# Reading a nanobody interface, one swap at a time

One lysine gives this target site its character. It is a positively charged side chain beside a strand rich in greasy residues, so a binder residue placed there meets both charge and oil. What should sit opposite it, and what should surround it?

The target is 6-carboxy-5,6,7,8-tetrahydropterin synthase from Bacteroidota, possibly a single domain of it. The binder is a nanobody, a small one-domain antibody fragment that makes contact mainly through three loops, CDR1, CDR2 and CDR3.

Target sequence: MLISKTFKWDAAHRLPKHQAKCRHLHGHTYTMTVEFEGNINDEGMVIDFGEIRKILTPYIDQLDHTTIICKDDTELLEIFQQKAWRHFLLPYDSTAENLCRYFSTLLIQNHQHFLRENGITAIGIKIYETETSCAYLHTQVEV

Starting binder sequence: EVQLVESGGGVVQPGGSLRLSCVASRIIFAARQMAWYRQTPGNQRDWLATITPINFTEYADSVKGRFTVSRDNAKNTVYLQMNSLRPEDTALYYCRDPVRGYWGQGTLVTVSS

Modelled complex:
């Protein structure tokens, strides 16, 4: 059985290695759908949707209304740190693909007990930067 | 409200070590990026190190190789291990949530012979 929950946040970023407009600082409303694959439990659910919200909302709140900065974008990072402006550091460029990796890493590394306790066998992360373009990462949960 | 409380400052000789702690209250600490800054009198606060929720770390060039940031989510605590201390490391040290903009009160480190 597959269940999902959708989250939204607004953030600014740039992709300094990009050849087109994305190399300039700009914003998106991101839409993320998180998928969980597992068996239906004795209560007739895979996972309580309220529990999914409790786990993911704190991570969404760290990205919402902030500027996402890659560690290698040293010029932008130095400005934001010197000015003490609100920002979120990533180890890689903030592409939709890498944001999928980030959230998959969070769930697998930081919430293994939750995944195992609920019998979750796989997760999916789908992120839209626009209404029509998304990245999707499917990850098996190791037992 | 959110409170950040630094501790572990003190007086140390050049070449010595100190471990700073910052305890956070009333937040979901595991989801937070946390950072260390320092300030000398009459100067701006300088960024030193950041640790992310996936335990990725980044350092200012001035402290890279000497300072190590780490976290213990069970204790709502971020640490700064400072090794090979120099007189120029003398400062008031702050922890911060750079996303939410919270600051601690600071802990004083003095490096003197």
């Amino acid at each position: 059985m597959l269940i999902s929950k959708t989250f939204k946040w607004d953030a600014a970023h740039r992709l300094p290695k990009h050849q087109a407009k994305c190399r300039h600082l700009h914003g998106h409303t991101y839409t993320m759908t998180v998928e969980f694959e597992g068996n239906i439990n004795d209560e007739g659910m895979v996972i309580d949707f309220g529990e999914i919200r409790k786990i993911l909302t704190p991570y969404i709140d760290q990205l919402d209304h902030t500027t996402i900065i890659c560690k290698d974008d040293t010029e932008l990072l130095e400005i934001f740190q010197q000015k003490a402006w609100r920002h979120f550091l990533l180890p890689y460029d903030s592409t939709a693909e890498n944001l999928c990796r980030y959230f998959s890493t969070l769930l697998i590394q930081n919430h293994q007990h939750f995944l195992r306790e609920n019998g979750i066998t796989a997760i999916g992360i789908k992120i839209y930067e626009t209404e029509t373009s998304c990245a999707y990462l499917h990850t098996q949960v190791e037992v | 409200e959110v409170q950040l409380v630094e501790s572990g400052g003190g007086v140390v000789q050049p070449g010595g070590s100190l471990r700073l702690s910052c305890v956070a209250s009333r937040i979901i600490f595991a989801a937070r990026q946390m950072a260390w800054y320092r300030q000398t009198p009459g100067n701006q606060r300088d960024w030193l190190a950041t640790i992310t929720p996936i335990n990725f770390t980044e350092y200012a060039d001035s402290v890279k190789g000497r300072f190590t940031v780490s976290r213990d989510n069970a204790k709502n605590t971020v640490y700064l291990q400072m090794n090979s201390l120099r007189p120029e490391d003398t400062a008031l040290y702050y922890c911060r949530d750079p996303v939410r903009g919270y600051w601690g009160q600071g802990t004083l480190v003095t490096v003197s012979s």

Numbering simply runs along each chain as shown. The lysine is target Lys71, and the strand beside it holds target Phe88, Leu89 and Leu90. In the starting model, binder Phe56 in CDR2 rests against Lys71, Leu89 and Pro91, while binder Gln33 in CDR1 reaches the backbone of Leu89.

Structures and outcomes alike are computed, not measured: each verdict reflects how favorably a structure prediction model judges that variant's interface. Each variant is compared with the incumbent, the best design so far.

## Arg32Ser with Glu58Asp

Is Arg32Ser in CDR1 with Glu58Asp in CDR2 an upgrade over the starting design for binding? Yes, it's a predicted upgrade, and this variant becomes the incumbent. Glu58 only grazes target Lys71 and Leu89, whereas Asp58 settles against Lys71 and forms a salt bridge with it. Residue 32 brushes target Gln62 before and after. The pairing of opposite charges at Lys71 probably helps, though the two swaps are not separated.

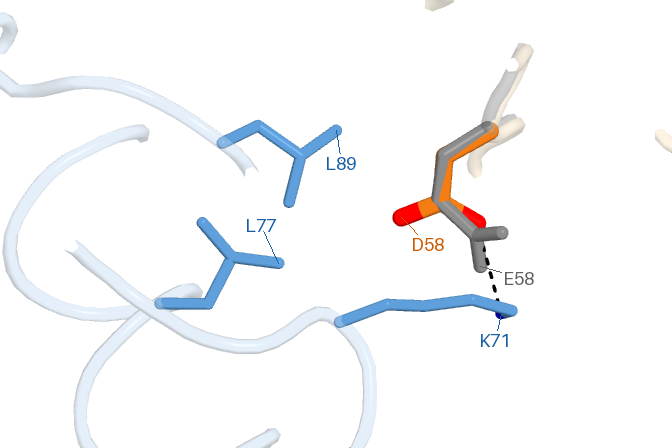
Glu58Asp beside target residues Lys71, Leu77 and Leu89, with the old side chain in gray, the new one in orange and the target's residues in blue. Throughout, dashed lines are the polar contacts of just the one model drawn; a bond that most other predictions lack is treated as absent in the text.

## Phe56Trp with Arg96Asp

Consider a wider aromatic ring in CDR2 and a reversed charge in CDR3: do Phe56Trp and Arg96Asp make the binder stick better to the target? No, they are predicted to make binding worse, and the incumbent stays. Trp56 keeps Phe56's neighbors, Lys71, Leu89 and Pro91. Arg96, however, hydrogen-bonds through its side chain to the backbone of target Ala84, and Asp96 finds no lasting partner. That lost bond is a likely contributor, but the larger ring cannot be cleared of blame.

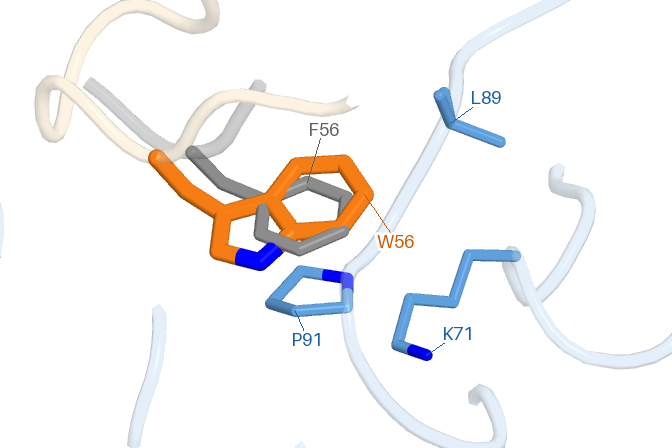
Phe56Trp beside target residues Lys71, Leu89 and Pro91.

## Ala30Glu with Phe56Tyr

Now the ring at 56 gains a hydroxyl, and CDR1 gains a negative charge. Is the version with Ala30Glu and Phe56Tyr a better binder than the incumbent? No, they're predicted to be on par, so nothing is carried forward. Tyr56 touches the same three target residues as Phe56. Glu30 skims Tyr59, Asn110 and His111 without settling, much as Ala30 skims Tyr59. Tyrosine is still aromatic and close to phenylalanine in size, which may be why so little changes.

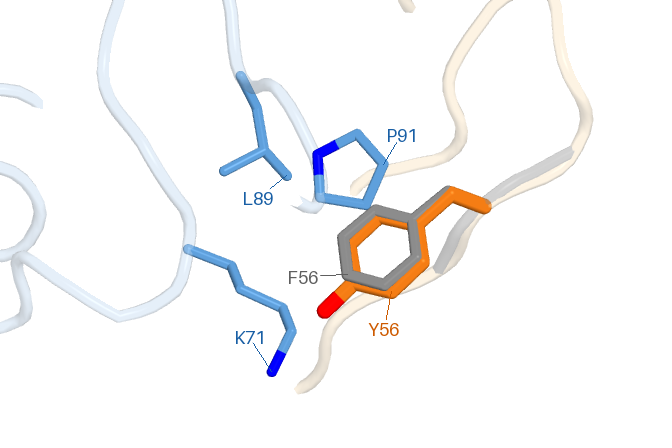
Phe56Tyr beside target residues Lys71, Leu89 and Pro91.

## Ser32Trp with Phe56Ile

Is Ser32Trp with Phe56Ile an upgrade over the incumbent for binding? No, it's a predicted downgrade, and the incumbent holds. In CDR1, Trp32 gains a real contact with target Gln62, which Ser32 merely grazes. In CDR2, Ile56 keeps Pro91 but loses Lys71 and Leu89. A plausible reading is that isoleucine, smaller and not aromatic, covers too little of this patch for the new tryptophan to make up the difference.

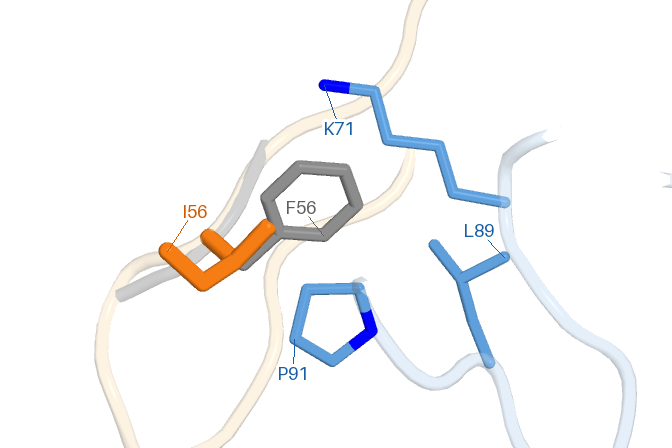
Phe56Ile beside target residues Lys71, Leu89 and Pro91.

## Ala31Gly with Asp58Glu

What if one CDR1 residue loses its methyl group while residue 58 returns to glutamate? Do Ala31Gly and Asp58Glu make the binder stick better? No, binding is predicted to get worse, and both swaps are dropped. Ala31 rests on target Pro58 and Tyr59; Gly31 only skims Tyr59 and Gln62. Glu58 also gives up the salt bridge that Asp58 makes with Lys71. Both losses could plausibly matter, and this variant does not say which matters more.

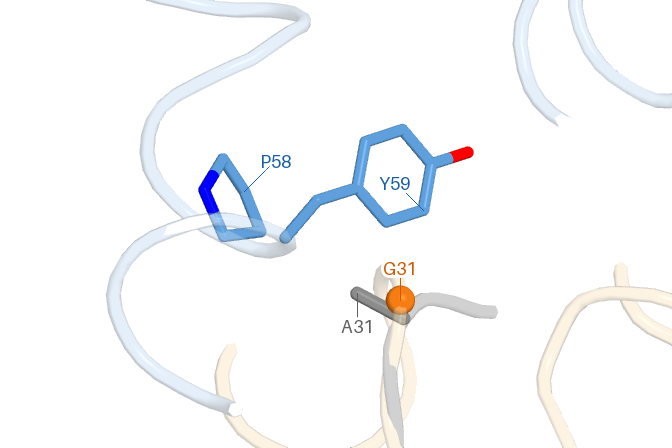
Ala31Gly beside target residues Pro58 and Tyr59.

## Ile28Met with Arg96Asp

Is the version with Ile28Met in CDR1 and Arg96Asp in CDR3 a better binder than the incumbent? No, it's predicted to be a poorer binder, so the incumbent is unchanged. Met28 lies against target Pro58 just as Ile28 does. Asp96 again lacks the hydrogen bond that Arg96 makes to Ala84's backbone. That missing bond is the clearer suspect, although the swap at 28 may also contribute.

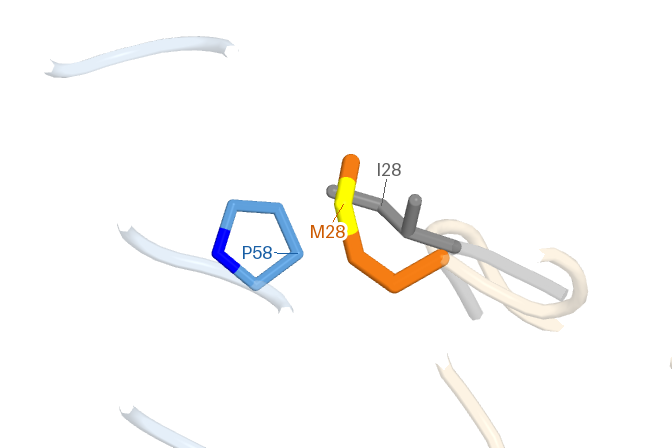
Ile28Met beside target residue Pro58.

## Ser32Asn with Thr52Asn

Two small polar residues become asparagines, one in CDR1 and one in CDR2. Is Ser32Asn with Thr52Asn an upgrade over the incumbent for binding? Yes, it's a predicted upgrade, and both asparagines are carried forward. Asn32 now rests against target Gln62. Thr52 lies against Leu89, while Asn52 hydrogen-bonds through its side chain to Leu89's backbone. Asparagine's amide can make polar contacts that suit an exposed backbone, a likely part of the gain, though the credit is shared.

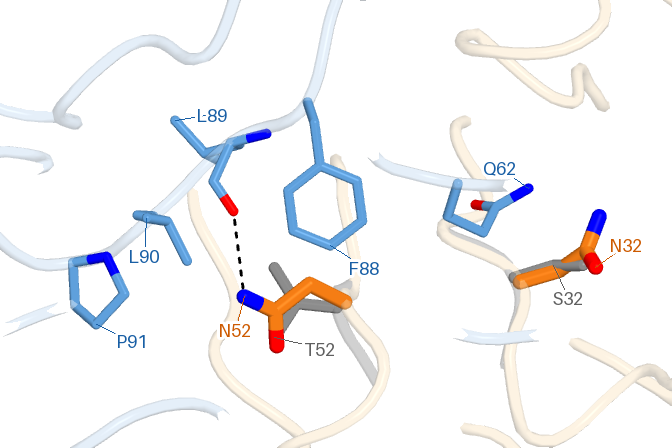
Thr52Asn and Ser32Asn beside target residues Gln62, Phe88, Leu89, Leu90 and Pro91.

## Pro53Asp with Ile54Val

At the tip of CDR2, does putting in Pro53Asp and Ile54Val make the binder stick better to the target? No, it is predicted to make binding far worse, and the incumbent stays. The contacts alone don't foretell this. Asp53 keeps Pro53's place against Tyr59 and Phe88 and adds side-chain hydrogen bonds to Gln62 and Tyr102. Val54, shorter than Ile54, loses Pro91 and Tyr102. Perhaps placing a charge against Phe88 costs more than the new bonds return.

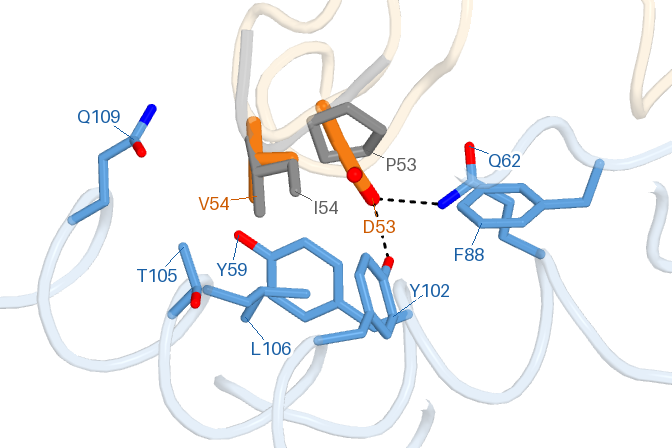
Pro53Asp and Ile54Val beside target residues Tyr59, Gln62, Phe88, Tyr102, Thr105, Leu106 and Gln109.

## Gln33His with Asp97Thr

Is the version with Gln33His in CDR1 and Asp97Thr in CDR3 a better binder than the incumbent? No, it's predicted to be a poorer one, and neither swap is kept. Gln33's side chain hydrogen-bonds to the backbones of both His87 and Leu89 on the target. His33 keeps the first bond, loses the second and gains packing against His87. Asp97 only grazes Gln62, and Thr97 loses even that. The missing bond to Leu89 may explain part of the drop.

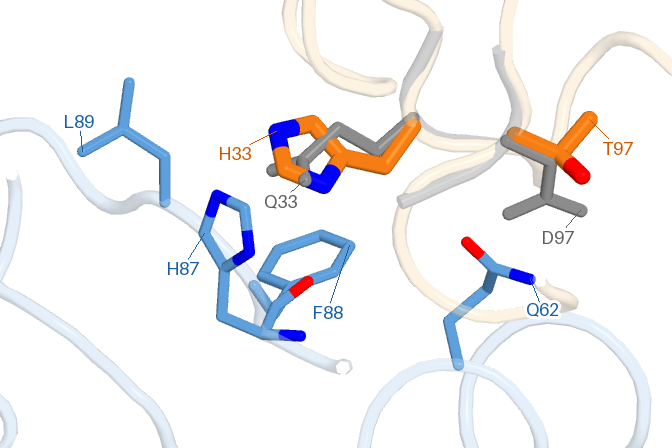
Gln33His and Asp97Thr beside target residues Gln62, His87, Phe88 and Leu89.

## Asn52Ile with Pro53Glu

Is Asn52Ile with Pro53Glu, neighbors in CDR2, an upgrade over the incumbent for binding? No, it's a predicted downgrade, and a large one; the incumbent remains. Ile52 still lies against target Leu89 but cannot make Asn52's side-chain hydrogen bond to its backbone. Glu53 touches more than Pro53 does, adding Leu106 and a hydrogen bond to Tyr102. As with aspartate, a charged side chain beside Phe88 may be poorly suited, but the two swaps fall together.

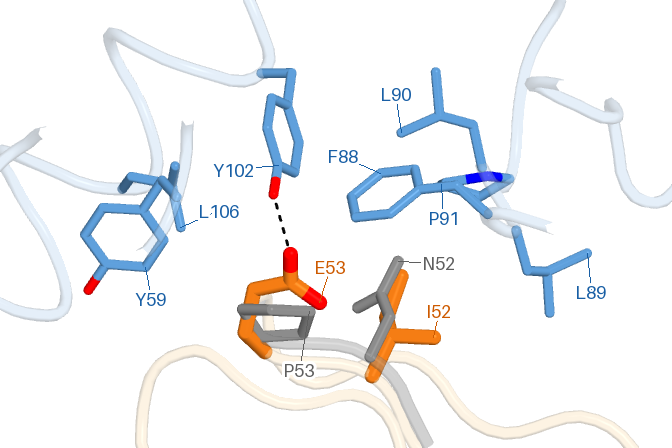
Pro53Glu and Asn52Ile beside target residues Tyr59, Phe88, Leu89, Leu90, Pro91, Tyr102 and Leu106.

## Gln33Glu with Asp58Glu

Glutamate is nearly the same size as glutamine but carries a negative charge. Do Gln33Glu and Asp58Glu make the binder stick better? No, they are predicted to make binding worse, and the incumbent is retained. Glu33 keeps its side-chain bond to Leu89's backbone but loses the one to His87. Asp58, which in this incumbent's model only skims Lys71, gives way to a Glu58 that rests on Leu89. Trading a neutral amide for a charge at 33 is a likely handicap, not a proven one.

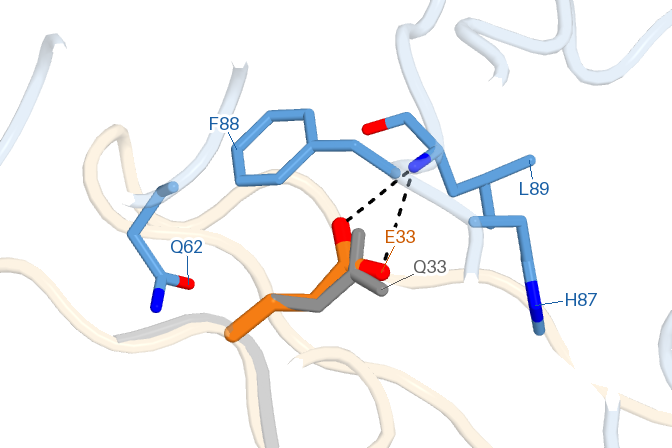
Gln33Glu beside target residues Gln62, His87, Phe88 and Leu89.

## Ala30Ile with Asp58Leu

Here both new side chains are greasy. Is the version with Ala30Ile in CDR1 and Asp58Leu in CDR2 a better binder than the incumbent? Yes, it's predicted to be the better binder, and it becomes the new incumbent. Ile30 rests on target Asn110, where Ala30 only grazes Tyr59. Leu58 lies firmly against Lys71 and Leu89, both merely skimmed by Asp58. Greater nonpolar contact probably helps, but the share owed to each swap is unknown.

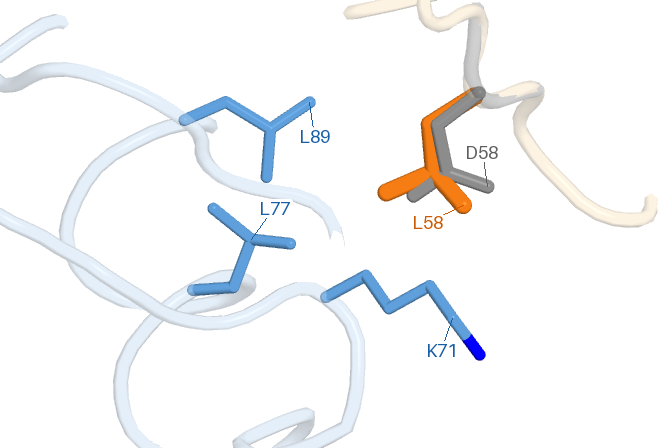
Asp58Leu beside target residues Lys71, Leu77 and Leu89.

## Asn52Arg with Pro53Lys

Is Asn52Arg with Pro53Lys, which brings two positive charges into CDR2, an upgrade over the incumbent for binding? No, it's a predicted downgrade, again a large one, and the incumbent stands. Arg52 keeps Asn52's hydrogen bond to Leu89's backbone and also rests on Phe88. Lys53 fares differently: it loses Tyr59, Phe88 and the binder's backbone bond to Asn110. A long charged chain seems a poor substitute for compact, nonpolar proline here.

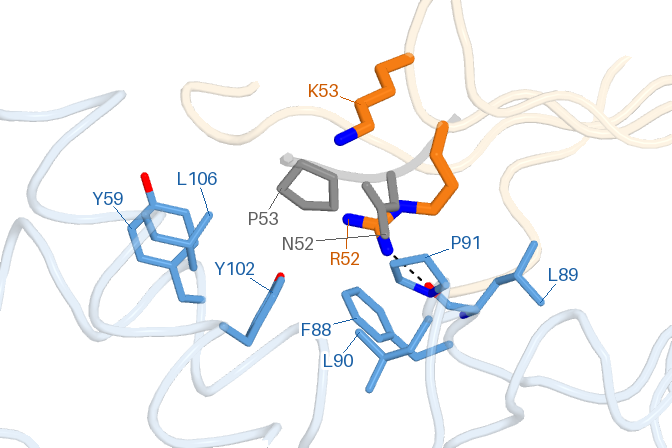
Asn52Arg and Pro53Lys beside target residues Tyr59, Phe88, Leu89, Leu90, Pro91, Tyr102 and Leu106.

## Asn32Arg with Arg100Gln

One positive charge arrives in CDR1 as another leaves CDR3. Do Asn32Arg and Arg100Gln make the binder stick better? No, binding is predicted to stay roughly where it was, and the incumbent is kept. Arg32 rests on target Gln62, which Asn32 only grazes in this incumbent. Residue 100 touches its surroundings lightly either way: Arg100 skims Gln62 and Arg86, and Gln100 adds Asp61. With such light contacts at stake, a small effect is unsurprising.

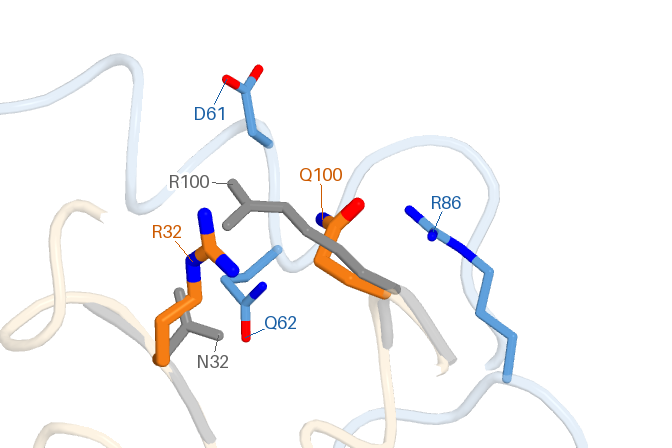
Arg100Gln and Asn32Arg beside target residues Asp61, Gln62 and Arg86.

## Pro53Lys with Val99Ala

Is the version with Pro53Lys in CDR2 and Val99Ala in CDR3 a better binder than the incumbent? No, it's predicted to be a far poorer binder, so neither swap survives. Lys53 this time keeps the backbone bond to target Asn110, yet still loses Tyr59 and Phe88. Ala99 holds on to Gln62 but gives up Phe88 and the backbone bond to Arg86. Both swaps strip nonpolar cover from Phe88, a likely weakness that they share.

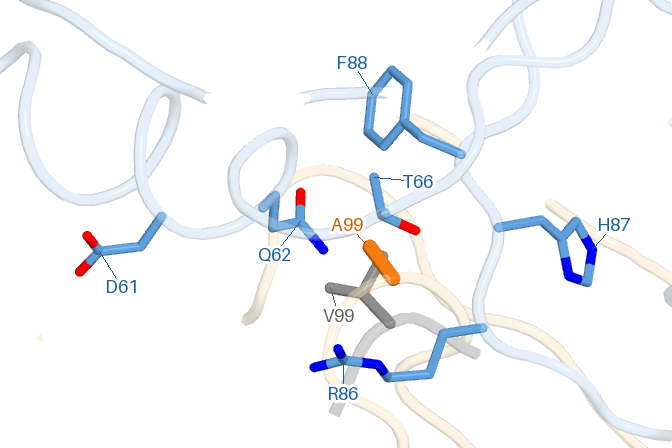
Val99Ala beside target residues Asp61, Gln62, Thr66, Arg86, His87 and Phe88.

## Asp97Phe with Pro98Gln

Is Asp97Phe with Pro98Gln, side by side in CDR3, an upgrade over the incumbent for binding? No, it's a predicted sideways move, and the incumbent carries on. Phe97 makes no lasting contact with the target, and Asp97 only skims Gln62. Pro98 shares a backbone-to-backbone hydrogen bond with His87; Gln98 loses it but rests against His87 instead. The new contact may offset the lost bond.

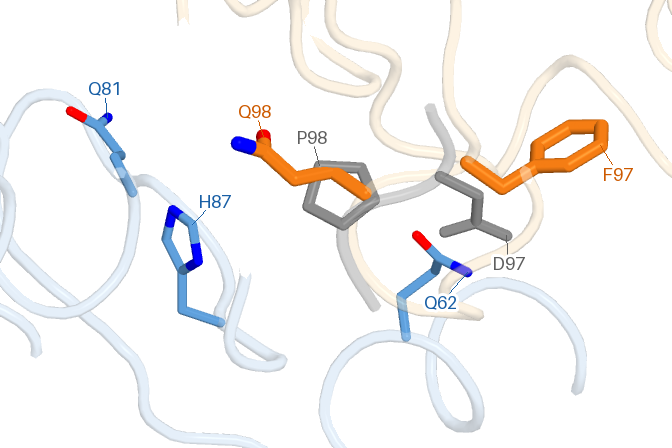
Pro98Gln and Asp97Phe beside target residues Gln62, Gln81 and His87.

## Pro53Ala with Arg96Gly

Alanine is nonpolar like proline, only smaller. Do Pro53Ala and Arg96Gly make the binder stick better to the target? No, they are predicted to make binding far worse, and the incumbent stays. Ala53 keeps the backbone bond to target Asn110 but no longer rests on Tyr59 or Phe88. Gly96 has no side chain with which to reach Ala84's backbone. Lost bulk at 53 and lost hydrogen bonding at 96 are both reasonable suspects.

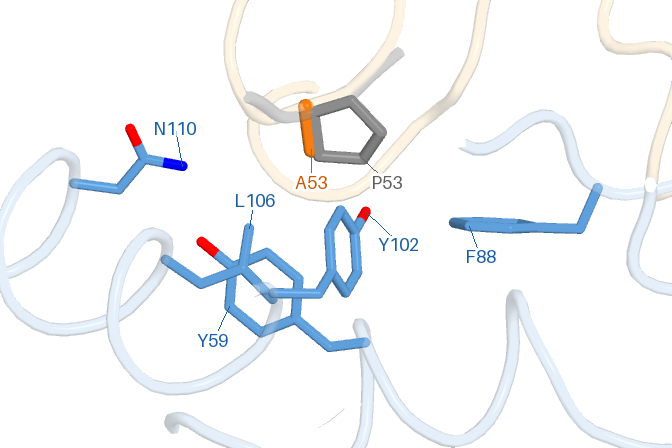
Pro53Ala beside target residues Tyr59, Phe88, Tyr102, Leu106 and Asn110.

## Gln33Val with Phe56Tyr

Is the version with Gln33Val in CDR1 and Phe56Tyr in CDR2 a better binder than the incumbent? No, it's predicted to be a poorer binder, and the incumbent is unchanged. Val33 still touches Phe88, but its nonpolar side chain cannot make Gln33's hydrogen bonds to the backbones of His87 and Leu89. Tyr56 keeps Lys71, Leu89 and Pro91 and loses Leu90. The lost polar contacts at 33 look the likelier cause, since Phe56Tyr also appears in an earlier variant that is on par.

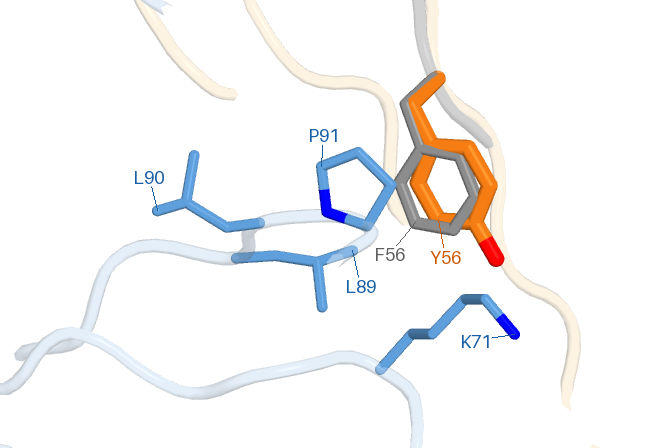
Phe56Tyr beside target residues Lys71, Leu89, Leu90 and Pro91.

## The best design overall

The last incumbent, the variant that brought in Ile30 and Leu58, is the overall best. It differs from the starting design by Ala30Ile, Arg32Asn, Thr52Asn and Glu58Leu, and is predicted to bind far better.

Final binder sequence: EVQLVESGGGVVQPGGSLRLSCVASRIIFIANQMAWYRQTPGNQRDWLATINPINFTLYADSVKGRFTVSRDNAKNTVYLQMNSLRPEDTALYYCRDPVRGYWGQGTLVTVSS

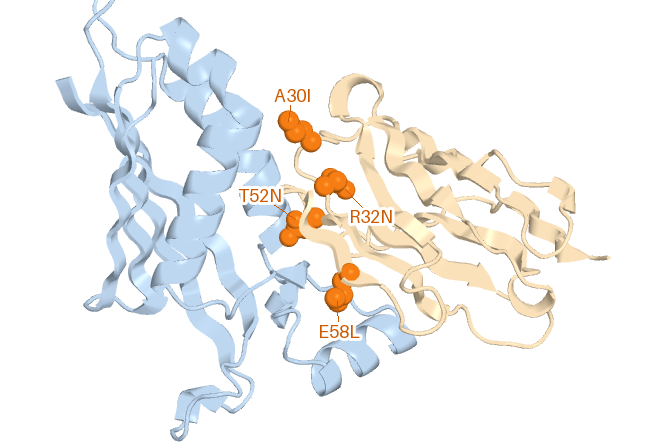
The whole final complex, with the target in pale blue, the binder in pale orange and the side chains that differ from the start as orange spheres.

## What this target wants from a binder

The predictions favor a CDR2 that lies snugly along the strand of target Phe88, Leu89 and Leu90. Position 53 gives the most consistent signal: aspartate, glutamate, lysine and alanine each appear only in variants predicted to be far worse. Every one had a partner swap, but keeping proline against Tyr59 and Phe88 is the safest choice.

Beside it, position 52 favors asparagine, whose side chain bonds to Leu89's backbone; isoleucine and arginine were tried only alongside changes at 53, so their own effects remain unclear. Position 56 favors an aromatic ring. Phenylalanine is retained and tyrosine seems tolerable, while tryptophan and isoleucine appear only in weaker variants. Near Lys71, position 58 can use aspartate's charge, but the best design has leucine, covering both Lys71 and Leu89.

In CDR1, position 33 favors glutamine, a neutral side chain able to bond to the backbones of His87 and Leu89. Histidine, glutamate and valine all appear in weaker variants. Isoleucine at 30 suits the final design, and position 32 looks forgiving of small polar residues and arginine.

In CDR3, arginine at 96 is worth keeping for its bond to Ala84's backbone: aspartate and glycine both lose it, always in weaker variants. Valine at 99 covers Phe88, though its value was never isolated. Positions 97, 98 and 100 seem more open to change.

Above all, avoid charge or lost bulk at position 53, and do not judge a swap by its added contacts alone: some variants here gain hydrogen bonds and are still predicted to bind far worse.